Designing an antibody Fv against the glycine cleavage system H protein

The target is the glycine cleavage system H protein of Thermosynechococcus vestitus, a small protein that carries reaction intermediates between the enzymes that break down glycine. The binder is an antibody Fv, a heavy chain variable domain (HC) paired with a light chain variable domain (LC). Everything below is computed: a model supplies both the structures and the verdicts on binding, and nothing here has been measured.

Target sequence: MTLTYPEDLQYLDSHEYLRLEGDTATLGISAFAVDQLGDIVFVELPAVGDALEPGERFGTIESVKAVEDLYAPLGGTVIAVNQAVIDNPEQIAADPYGEGWLVKVQVSTLPTGLLSAADYRALVEGS

Starting design, HC then LC: VH: EVQLVESGGGLVQPGGSLRLSCAASGYASINGEAHWVRQAPGKGLEWVGYNPLFSGKSNYNEKFKGRFTISSDKSKNTAYLQMNSLRAEDTAVYYCSRYIPFFGLHYWGQGTLVTVSS VL: DIQMTQSPSSLSASVGDRVTITCRASQAILAKLAWYQQKPGKAPKLLIYSADNLQTGVPSRFSGSGSGTDFTLTISSLQPEDFATYYCQEYLGKPFTFGQGTKVEIK

Predicted structure:
């Protein structure tokens, strides 16, 4: 079984991804995080209008085997929150890079040092 | 490649102070929990505390009650352990470590020896 | 605070032996438990994360099991390089807590 790490995304070593489209970014968690969490039962996300700073904790994700904080890969203002995954957290696991997105952010700060898909794969798979 | 290098250890008299540094190189996470773990000679591992590199409040092992402070300088990718009012029982190798979700304390430095002796 | 009770404190074993080390938490910690190996003069090295996941580069003779309060590290066939001290550590929440360690010695 092979987990997928889309090449158009950037990653944190805490397993969040961002997809940058102009001045807007979509944030979620990688397939590795989904695999490690197992059955996701709860997610806490910020509200529209909340400010994020790079590396700041912005939420929590909980499964039957783990509770983990979610960290911001960038600075900006939250402009959308995925209510569908709050209502049905299993959606995150079903399509983490698509319908399982968590928040959308109007970007103000994009730090250096985010991981490429290749570097992220090396971190989580040791290659 | 991520590397953590502790420095600042050495010999200090009881009641003295010492500041340890932990410099990270290579790609270090922009999330950041800089942890300190110590090990007295012939003894086990003991968690000292941590500092979230971006924001938030440090948390400490209660045993050190106000004597130790963990801080960081994000611009230098460096964490610090300030130790005050040192006692003989604080003699140990001090390791820094970085927490990675799911992996626990994933990255470790080589440790720096602190000896508290007259 | 969570207490981690690790047993045994030490054991002697021969190359080829199956070795089992246990760790008990004073309260449920889900699967938020790691196992570390430490050799003299070296930093700890992560072996097992999330109770039962083998870290990359760790030989497959190492395995972890358990959830909740009771956890086990198993070495299926002990090798000469496995003589070391092993620590469990919970990371459910702060403070983090280590077990007291298990020294594995050659018989």
């Amino acid at each position: 079984m092979t987990l997928t790490y889309p090449e158009d995304l950037q990653y944190l070593d805490s397993h969040e991804y961002l997809r940058l489209e102009g001045d807007t970014a979509t944030l979620g968690i990688s397939a590795f995080a989904v695999d490690q969490l197992g059955d996701i039962v709860f997610v806490e996300l910020p509200a529209v209008g909340d400010a994020l700073e790079p590396g700041e904790r912005f939420g929590t994700i909980e499964s039957v085997k783990a509770v983990e904080d979610l960290y911001a890969p960038l600075g900006g203002t939250v402009i959308a929150v995925n209510q569908a995954v709050i209502d049905n957290p299993e959606q995150i696991a079903a399509d983490p890079y698509g319908e399982g997105w968590l928040v959308k952010v109007q970007v103000s700060t994009l730090p250096t040092g985010l991981l490429s898909a290749a570097d992220y794969r090396a971190l989580v798979e040791g290659s | 490649e991520v590397q953590l290098v502790e420095s600042g250890g050495g010999l200090v008299q009881p009641g003295g102070s010492l500041r340890l540094s932990c410099a990270a190189s290579g790609y270090a996470s922009i999330n950041g929990e800089a942890h300190w773990v110590r090990q007295a000679p012939g003894k086990g591992l003991e968690w000292v505390g941590y500092n979230p590199l971006f924001s938030g409040k440090s948390n400490y092992n209660e045993k050190f009650k106000g004597r130790f402070t963990i801080s960081s300088d994000k611009s230098k990718n460096t964490a610090y352990l300030q130790m005050n009012s040192l006692r003989a029982e604080d003699t140990a190798v001090y390791y820094c470590s970085r927490y990675i979700p799911f992996f626990g304390l994933h990255y470790w430095g080589q440790g720096t020896l602190v000896t508290v002796s007259s | 605070d969570i207490q981690m009770t690790q047993s045994p404190s030490s054991l002697s074993a021969s190359v080829g032996d199956r070795v089992t080390i246990t760790c008990r938490a004073s309260q449920a910690i889900l699967a938020k438990l790691a196992w570390y190996q430490q050799k003299p003069g070296k930093a700890p090295k992560l072996l097992i994360y999330s109770a039962d996941n083998l870290q990359t580069g760790v030989p497959s003779r190492f395995s972890g099991s358990g959830s909740g309060t009771d956890f086990t590290l198993t070495i299926s066939s002990l090798q000469p390089e496995d003589f070391a001290t092993y620590y469990c550590q919970e990371y459910l929440g702060k403070p983090f807590t280590f077990g007291q360690g298990t020294k594995v010695e050659i018989k």

Binder residues are written with HC or LC and counted sequentially along each chain; the others belong to the target. In the starting design, the third heavy chain loop (CDR-H3) lies at the centre of the modelled interface. HC Phe102 covers His15, Ala33, Gln36, Leu37 and Glu68, while HC Phe103 rests on Phe32 and Val124. The first heavy chain loop (CDR-H1) runs along Leu12, Asp13, Tyr71, Pro111 and Leu115, and HC Phe54 in CDR-H2 meets Pro54 and Gly55. On the light chain side, LC Leu30, LC Ala31 and LC Lys32 in CDR-L1 line up against Lys65, Ala66, Val67 and Glu68, and CDR-L2 reaches Gln36 and Gly126. Each variant below is built on the working design, which is the best one so far. Where two swaps are made together, the result belongs to the pair.

The first variant makes two light chain swaps, LC Tyr49 to Arg and LC Asn53 to Val. LC Tyr49 is a framework residue grazing target Phe32 and Gln36, and LC Asn53 in CDR-L2 hydrogen-bonds to Gln36. Predicted binding is reduced, and the starting design remains the working design. LC Arg49 takes up a hydrogen bond to Gln36, but LC Val53 has no lasting contact. A likely factor is that valine's nonpolar side chain cannot replace the hydrogen bond asparagine made.

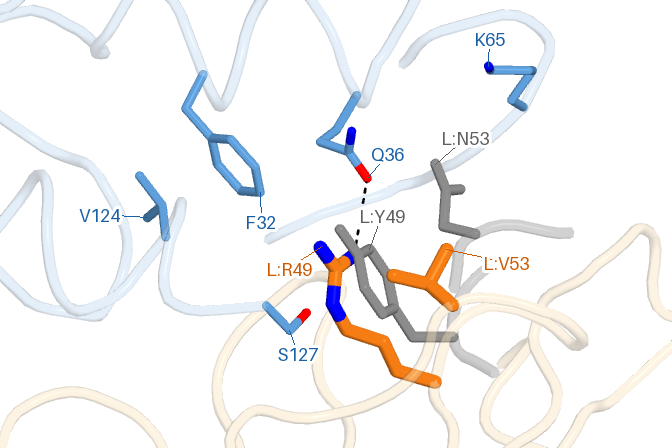
LC Tyr49 to Arg and LC Asn53 to Val near target residues Phe32, Gln36, Lys65, Val124 and Ser127, with the old side chains in gray, the new ones in orange and the target's residues in blue. These views use one predicted model apiece and draw its polar contacts as dashes; the text follows the consensus of the predictions, so the two can differ.

The next variant pairs HC Asn31 to His with HC Phe103 to Asp. HC Asn31, in CDR-H1, lies against target Tyr71; HC Phe103, in CDR-H3, rests on Phe32 and Val124. The variant is inferior by the score and is not kept. HC His31 gains a hydrogen bond to Asp13 and touches Gly55, while HC Asp103 holds nothing steadily. Contacts made by HC Ser29, HC Pro101 and LC Leu30 disappear too. A charged aspartate is probably a poor substitute for an aromatic ring beside Phe32 and Val124.

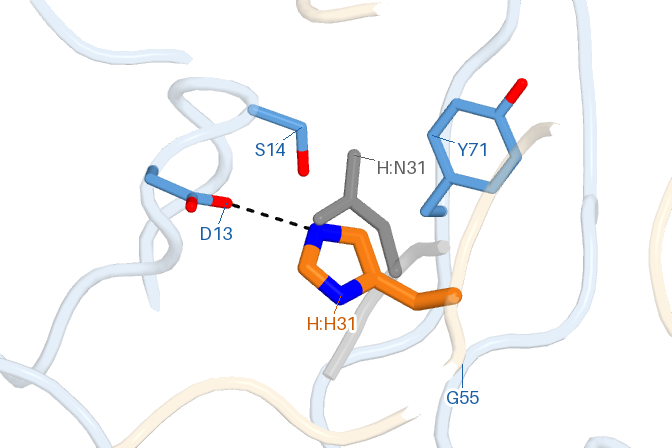
HC Asn31 to His, with target residues Asp13, Ser14, Gly55 and Tyr71.

Two CDR-L1 positions change together in LC Leu30 to Gly and LC Lys32 to Gly. LC Leu30 sits on target Lys65 and Ala66. LC Lys32 forms a salt bridge with Glu68, hydrogen-bonds to the backbone of Val67 and rests on Ala66. The pair is expected to reduce affinity, so the working design stands. Both glycines merely graze Lys65, and the backbone pairing between LC Ala31 and Lys65 is lost as well. The simplest inference is that glycine, having no side chain, leaves Glu68 without its positive partner.

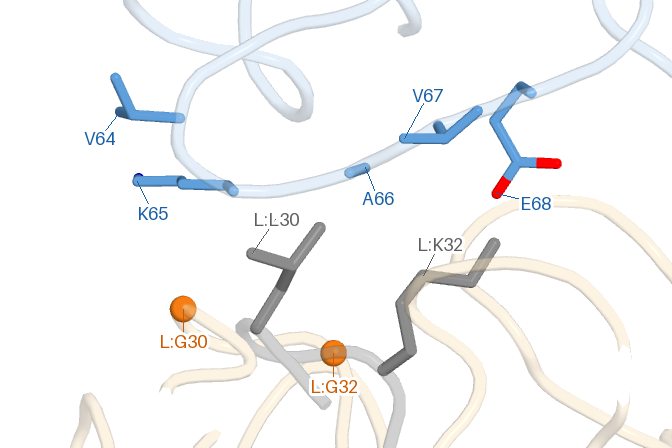
LC Lys32 to Gly and LC Leu30 to Gly beside target residues Val64, Lys65, Ala66, Val67 and Glu68.

Then come HC Tyr99 to Met and LC Leu30 to Asp. HC Tyr99, in CDR-H3, hydrogen-bonds to target Glu68, and LC Leu30 is still on Lys65 and Ala66. Predicted affinity falls sharply, and neither swap is carried forward. Neither new residue keeps a steady contact, and HC Glu33, HC Phe54 and LC Ala31 each lose one. Methionine cannot make tyrosine's side chain hydrogen bond, which may contribute, but the pair leaves the two effects tangled.

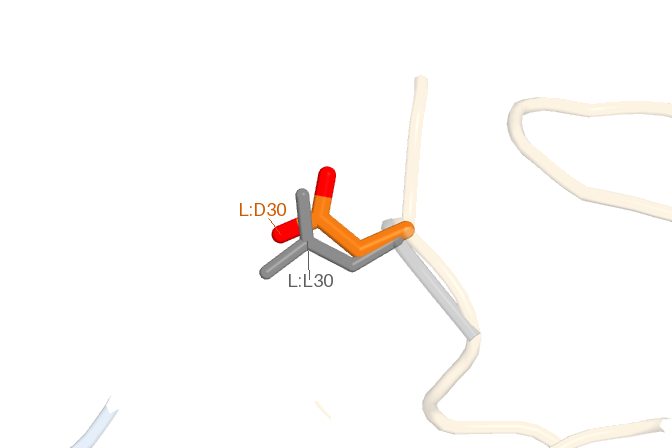
LC Leu30 to Asp, with the old binder laid onto the new pose and no target residue close enough to be drawn.

HC Asn31 to Gly and HC Phe102 to Arg form the following variant. HC Asn31 touches target Tyr71, and HC Phe102 covers His15, Ala33, Gln36, Leu37 and Glu68, with a backbone hydrogen bond to Glu68. Predicted binding is strongly reduced, and the working design is unchanged. The model does not settle on a trustworthy placement here, so the new contacts cannot be read. Putting a charged arginine where a large aromatic side chain was buried against the target is a plausible cause.

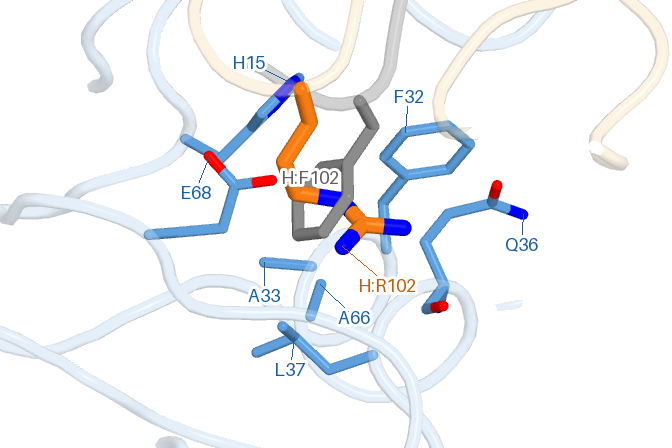
HC Phe102 to Arg, with target residues His15, Phe32, Ala33, Gln36, Leu37, Ala66 and Glu68.

In the next variant HC Asn31 becomes Leu and LC Asn53 becomes Thr. The first touches target Tyr71 and the second hydrogen-bonds to Gln36. By the score the result is inferior, and both asparagines stay in the working design. Neither replacement finds a lasting contact, and HC Ser29 loses its hydrogen bond to Asp13. Threonine is shorter than asparagine, which may be why the link to Gln36 is gone.

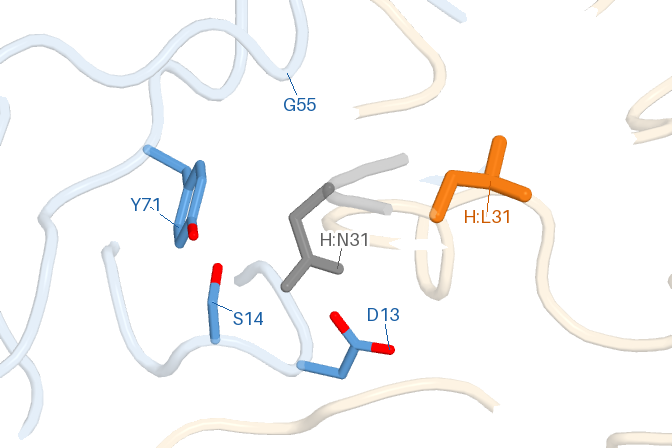
HC Asn31 to Leu, with target residues Asp13, Ser14, Gly55 and Tyr71.

Another pair of CDR-H1 and CDR-L1 swaps is HC Asn31 to Tyr with LC Leu30 to Lys. HC Asn31 lies on target Tyr71, and LC Leu30 on Lys65 and Ala66. Predicted binding is improved, and both swaps enter the working design. HC Tyr31 now covers Leu12, Pro54, Gly55 and Pro73 and hydrogen-bonds to the backbone of Pro73 and Thr112. LC Lys30 forms a salt bridge with Glu62, hydrogen-bonds to the backbone of Ser63 and spreads over Lys65, Ala66 and Val67. A broad aromatic side chain in one place and a positive charge facing a glutamate in the other probably both suit the site, though their shares are unknown.

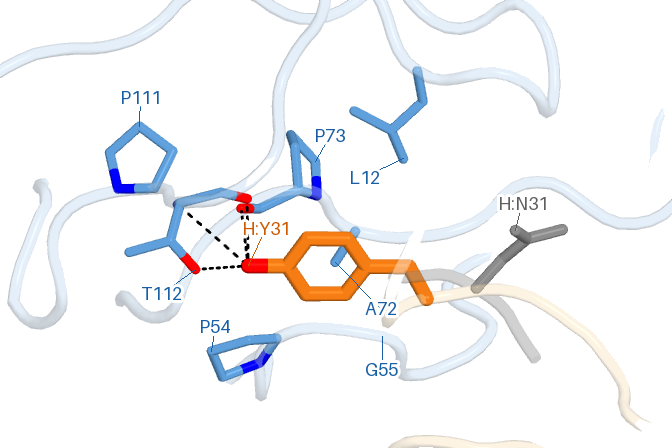
HC Asn31 to Tyr, with target residues Leu12, Pro54, Gly55, Ala72, Pro73, Pro111 and Thr112.

HC Tyr27 to Gly and LC Ser50 to Asn are tried next. HC Tyr27, in CDR-H1, hydrogen-bonds to target Asp13 and rests on Asp13 and Leu115; LC Ser50, in CDR-L2, just reaches Gln36. Predicted affinity is essentially unchanged, and the working design keeps its tyrosine and serine. HC Gly27 makes no steady contact, while LC Asn50 gains a hydrogen bond to Gln36. The loss and the gain may offset each other, but the pair cannot show it.

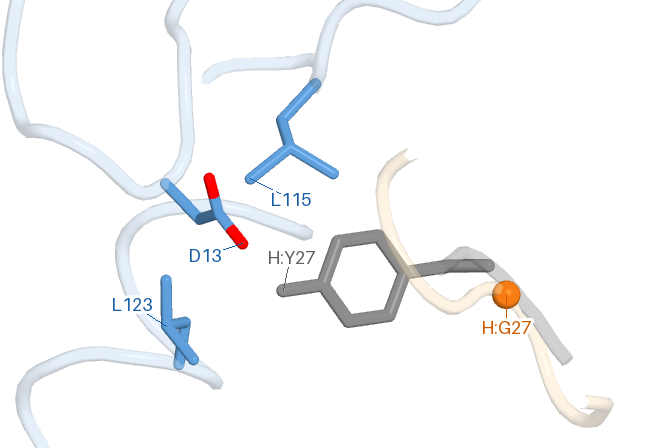
HC Tyr27 to Gly, with target residues Asp13, Leu115 and Leu123.

HC Phe102 to Met is combined with LC Thr56 to Arg. HC Phe102 covers target His15, Ala33, Gln36, Leu37 and Glu68, and LC Thr56, in CDR-L2, touches Glu125 and Gly126. The variant is far inferior by the score, and the working design stays as it is. HC Met102 nevertheless keeps every contact listed for the phenylalanine, including the backbone hydrogen bond to Glu68. LC Arg56 retains Gly126 but not Glu125, and HC Ser29 loses its hydrogen bond to Asp13. These contacts do not account for so large a drop; losing the aromatic ring is one possibility.

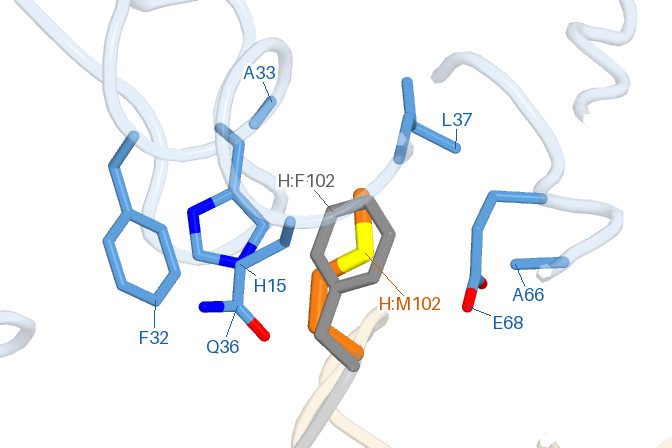
HC Phe102 to Met, with target residues His15, Phe32, Ala33, Gln36, Leu37, Ala66 and Glu68.

Two CDR-H3 swaps follow, HC Pro101 to Arg and HC Phe103 to Val. HC Pro101 touches target Ser14, His15 and Glu68 and has a backbone hydrogen bond to His15; HC Phe103 rests on His15, Phe32 and Val124. A large loss of affinity is predicted, and neither swap is kept. HC Arg101 gains salt bridges with Glu16 and Glu68 and a hydrogen bond to the backbone of Asp69, yet HC Val103 touches only Phe32. HC Glu33, HC Tyr99 and HC Phe102 each lose a hydrogen bond. Valine is smaller than phenylalanine and likely covers the nonpolar patch less well, which the new salt bridges do not make up for in the prediction.

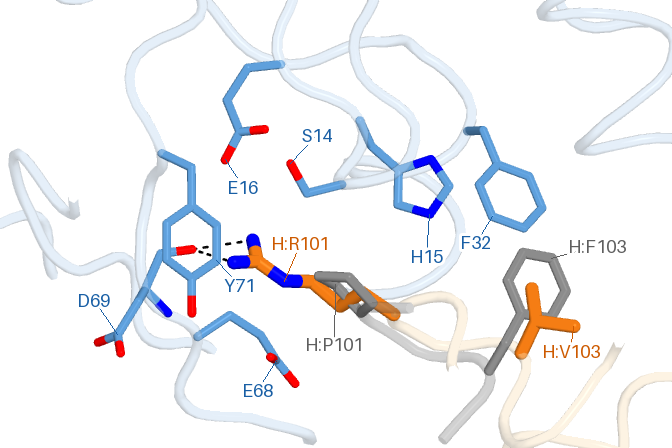
HC Pro101 to Arg and HC Phe103 to Val, with target residues Ser14, His15, Glu16, Phe32, Glu68, Asp69 and Tyr71.

On the light chain, LC Lys32 to Arg is paired with LC Tyr49 to Glu. LC Lys32 bridges to target Glu68, hydrogen-bonds to the backbone of Val67 and rests on Ala66, while LC Tyr49 grazes Phe32 and Gln36. Predicted binding is much reduced, and the working design retains both original residues. LC Arg32 keeps the salt bridge and Ala66 but loses the bond to Val67, and LC Glu49 holds nothing. Some contacts of HC Tyr27 and HC Tyr31 vanish as well. Having the same charge as lysine evidently does not make arginine an equal fit in this pair, and a charged glutamate in place of an aromatic ring may add to the loss.

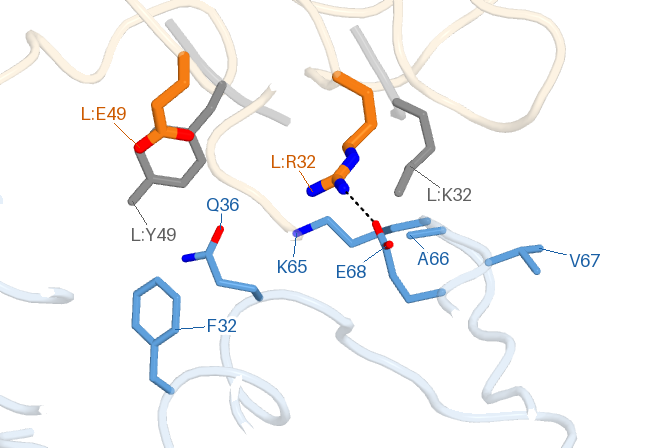
LC Lys32 to Arg and LC Tyr49 to Glu, with target residues Phe32, Gln36, Lys65, Ala66, Val67 and Glu68.

HC Tyr31 to Gly and LC Lys30 to Leu make up the next variant. HC Tyr31 covers target Leu12, Pro54, Gly55 and Pro73 and bonds to the backbone of Pro73 and Thr112; LC Lys30 has its salt bridge with Glu62 and its bond to the backbone of Ser63. The variant is expected to reduce affinity, so tyrosine and lysine remain. HC Gly31 only brushes Asp13, and LC Leu30 touches Lys65 and Ala66 alone. The uncharged leucine cannot pair with Glu62, and glycine has no side chain to cover the surface, so either could explain the fall.

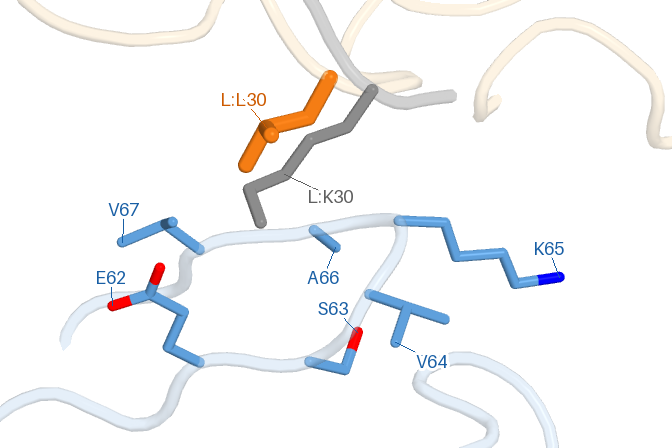
LC Lys30 to Leu, with target residues Glu62, Ser63, Val64, Lys65, Ala66 and Val67.

HC Ser55 to Arg and LC Thr56 to Asn come together next. HC Ser55, in CDR-H2, lies at the edge of target Pro54, Gly55 and Glu56, and LC Thr56 touches Glu125 and Gly126. Predicted binding is about the same, and the working design is left alone. HC Arg55 forms a salt bridge with Glu53 and touches Glu56, and LC Asn56 adds a hydrogen bond to the backbone of Glu125. HC Tyr27 and HC Tyr31 each lose a contact, which may cancel the gains.

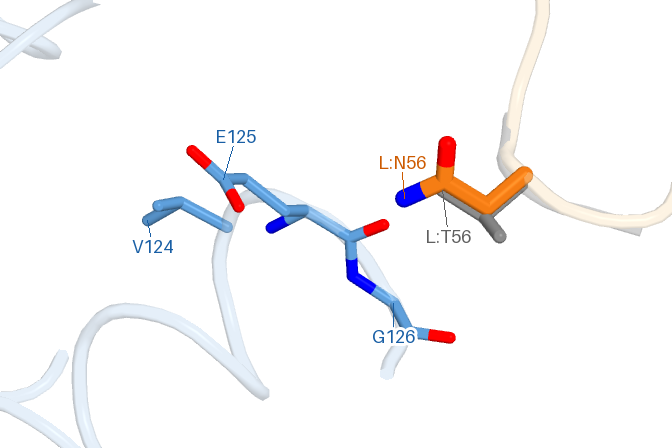
LC Thr56 to Asn, with target residues Val124, Glu125 and Gly126.

The same HC Ser55 is now changed to Thr, together with HC Pro101 to Gln. HC Ser55 barely meets Pro54, Gly55 and Glu56 on the target; HC Pro101 touches Ser14, His15 and Glu68 and has its backbone bond to His15. The variant is superior by the score, and both swaps are carried forward. HC Thr55 settles on Gly55 and Glu56. HC Gln101 keeps all the contacts of the proline and adds a hydrogen bond to the backbone of Asp69, although HC Glu33 and HC Tyr99 lose theirs to Tyr71 and Glu68. Glutamine's polar side chain can form a bond that proline's cannot, which probably helps.

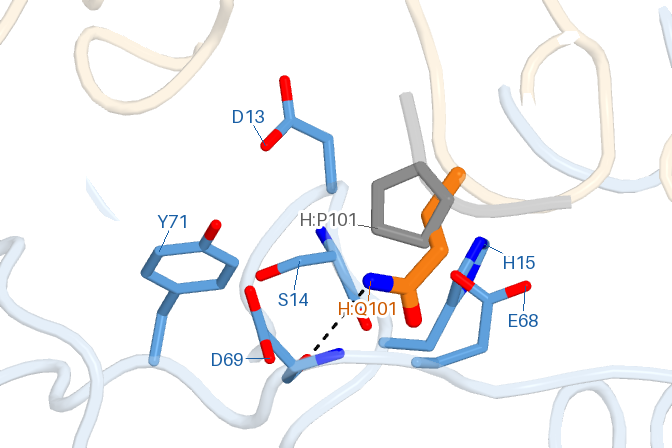
HC Pro101 to Gln, with target residues Asp13, Ser14, His15, Glu68, Asp69 and Tyr71.

HC Pro52 to Arg, in CDR-H2, is joined with HC His106 to Lys, in CDR-H3. Neither old residue has a steady contact with the target. The pair is expected to enhance affinity, and both swaps join the working design. HC Arg52 lies against Tyr71, and HC Lys106 hydrogen-bonds to the backbone of Leu123 and Gly126. Nearby, LC Gln55 gains a bond to the backbone of Gly126 and LC Thr56 touches Ser127. Two long side chains now reach the target where the old ones did not, a reasonable but unseparated explanation.

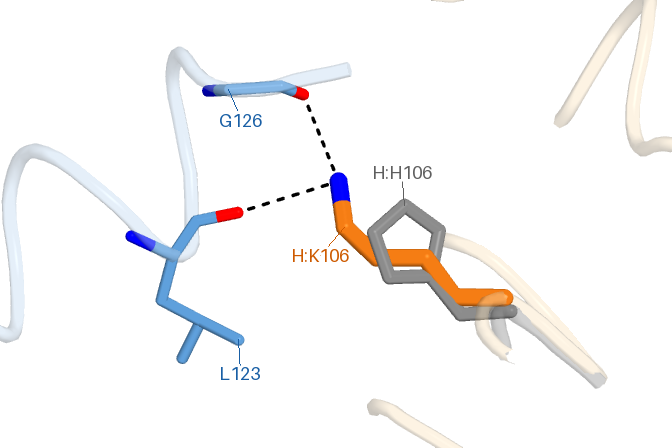
HC His106 to Lys, with target residues Leu123 and Gly126.

LC Tyr49 to Leu and LC Thr56 to His complete the series. LC Tyr49 grazes target Phe32 and Gln36. LC Thr56 hydrogen-bonds to the backbone of Glu125, touches Gly126 and Ser127, and has a backbone hydrogen bond to Ser127. Predicted affinity falls, and the working design is retained. Neither new residue has a steady contact, and HC Tyr31 loses its bond to Thr112, though HC Arg52 gains one to the backbone of Gly55. Histidine is bulkier than threonine and may not fit the same spot.

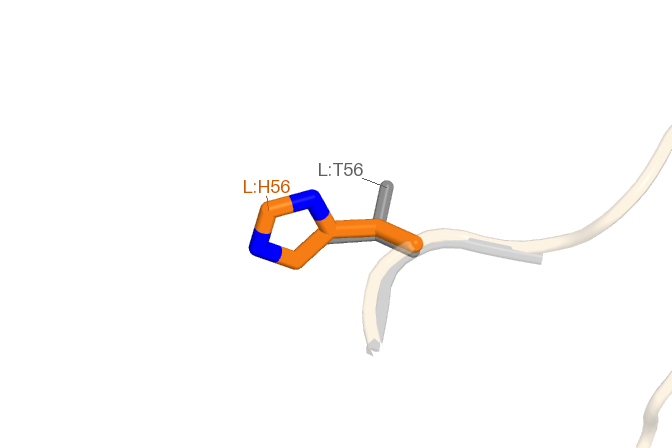
LC Thr56 to His, with the old binder laid onto the new pose and no target residue close enough to be drawn.

The best design overall is therefore the one carrying HC Asn31 to Tyr, HC Pro52 to Arg, HC Ser55 to Thr, HC Pro101 to Gln, HC His106 to Lys and LC Leu30 to Lys. Its predicted binding is far better than that of the starting design, and the model is confident of its interface.

Final design, HC then LC: VH: EVQLVESGGGLVQPGGSLRLSCAASGYASIYGEAHWVRQAPGKGLEWVGYNRLFTGKSNYNEKFKGRFTISSDKSKNTAYLQMNSLRAEDTAVYYCSRYIQFFGLKYWGQGTLVTVSS VL: DIQMTQSPSSLSASVGDRVTITCRASQAIKAKLAWYQQKPGKAPKLLIYSADNLQTGVPSRFSGSGSGTDFTLTISSLQPEDFATYYCQEYLGKPFTFGQGTKVEIK

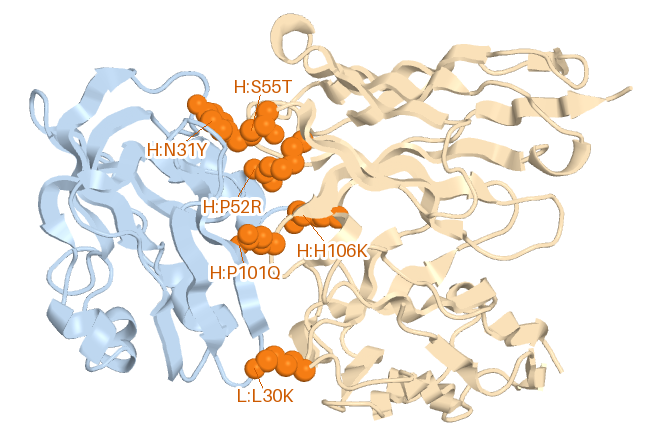
The whole final complex, with the target in pale blue, the binder in pale orange and the side chains that differ from the start as orange spheres.

For this target, the predictions favor a binder with an aromatic centre and well-placed polar and positive side chains around it. Every variant changes two residues, so each lesson is a tendency rather than a proven single effect. HC Phe102 and HC Phe103 are best left as phenylalanine: arginine or methionine at the first, and aspartate or valine at the second, all appear in losing pairs. At HC 31 a tyrosine is favored over asparagine, histidine, leucine or glycine. LC 32 wants lysine, facing Glu68 and Val67; glycine and even arginine fare worse in their pairs. Lysine also suits LC 30, opposite Glu62, where glycine, aspartate and leucine all sit in weaker variants. HC 101 favors glutamine, and gaining salt bridges with arginine there does not rescue its pair. HC Arg52, HC Thr55 and HC Lys106 look helpful, each as part of an improved pair. LC Tyr49 and LC Asn53 are safest unchanged, and LC Thr56 tolerates asparagine but not, in the pairs tried, arginine or histidine. HC Tyr27 seems more open to change. What to avoid is removing aromatic bulk from the centre, placing a negative charge at LC 30 or LC 49, and judging a swap by its new contacts alone.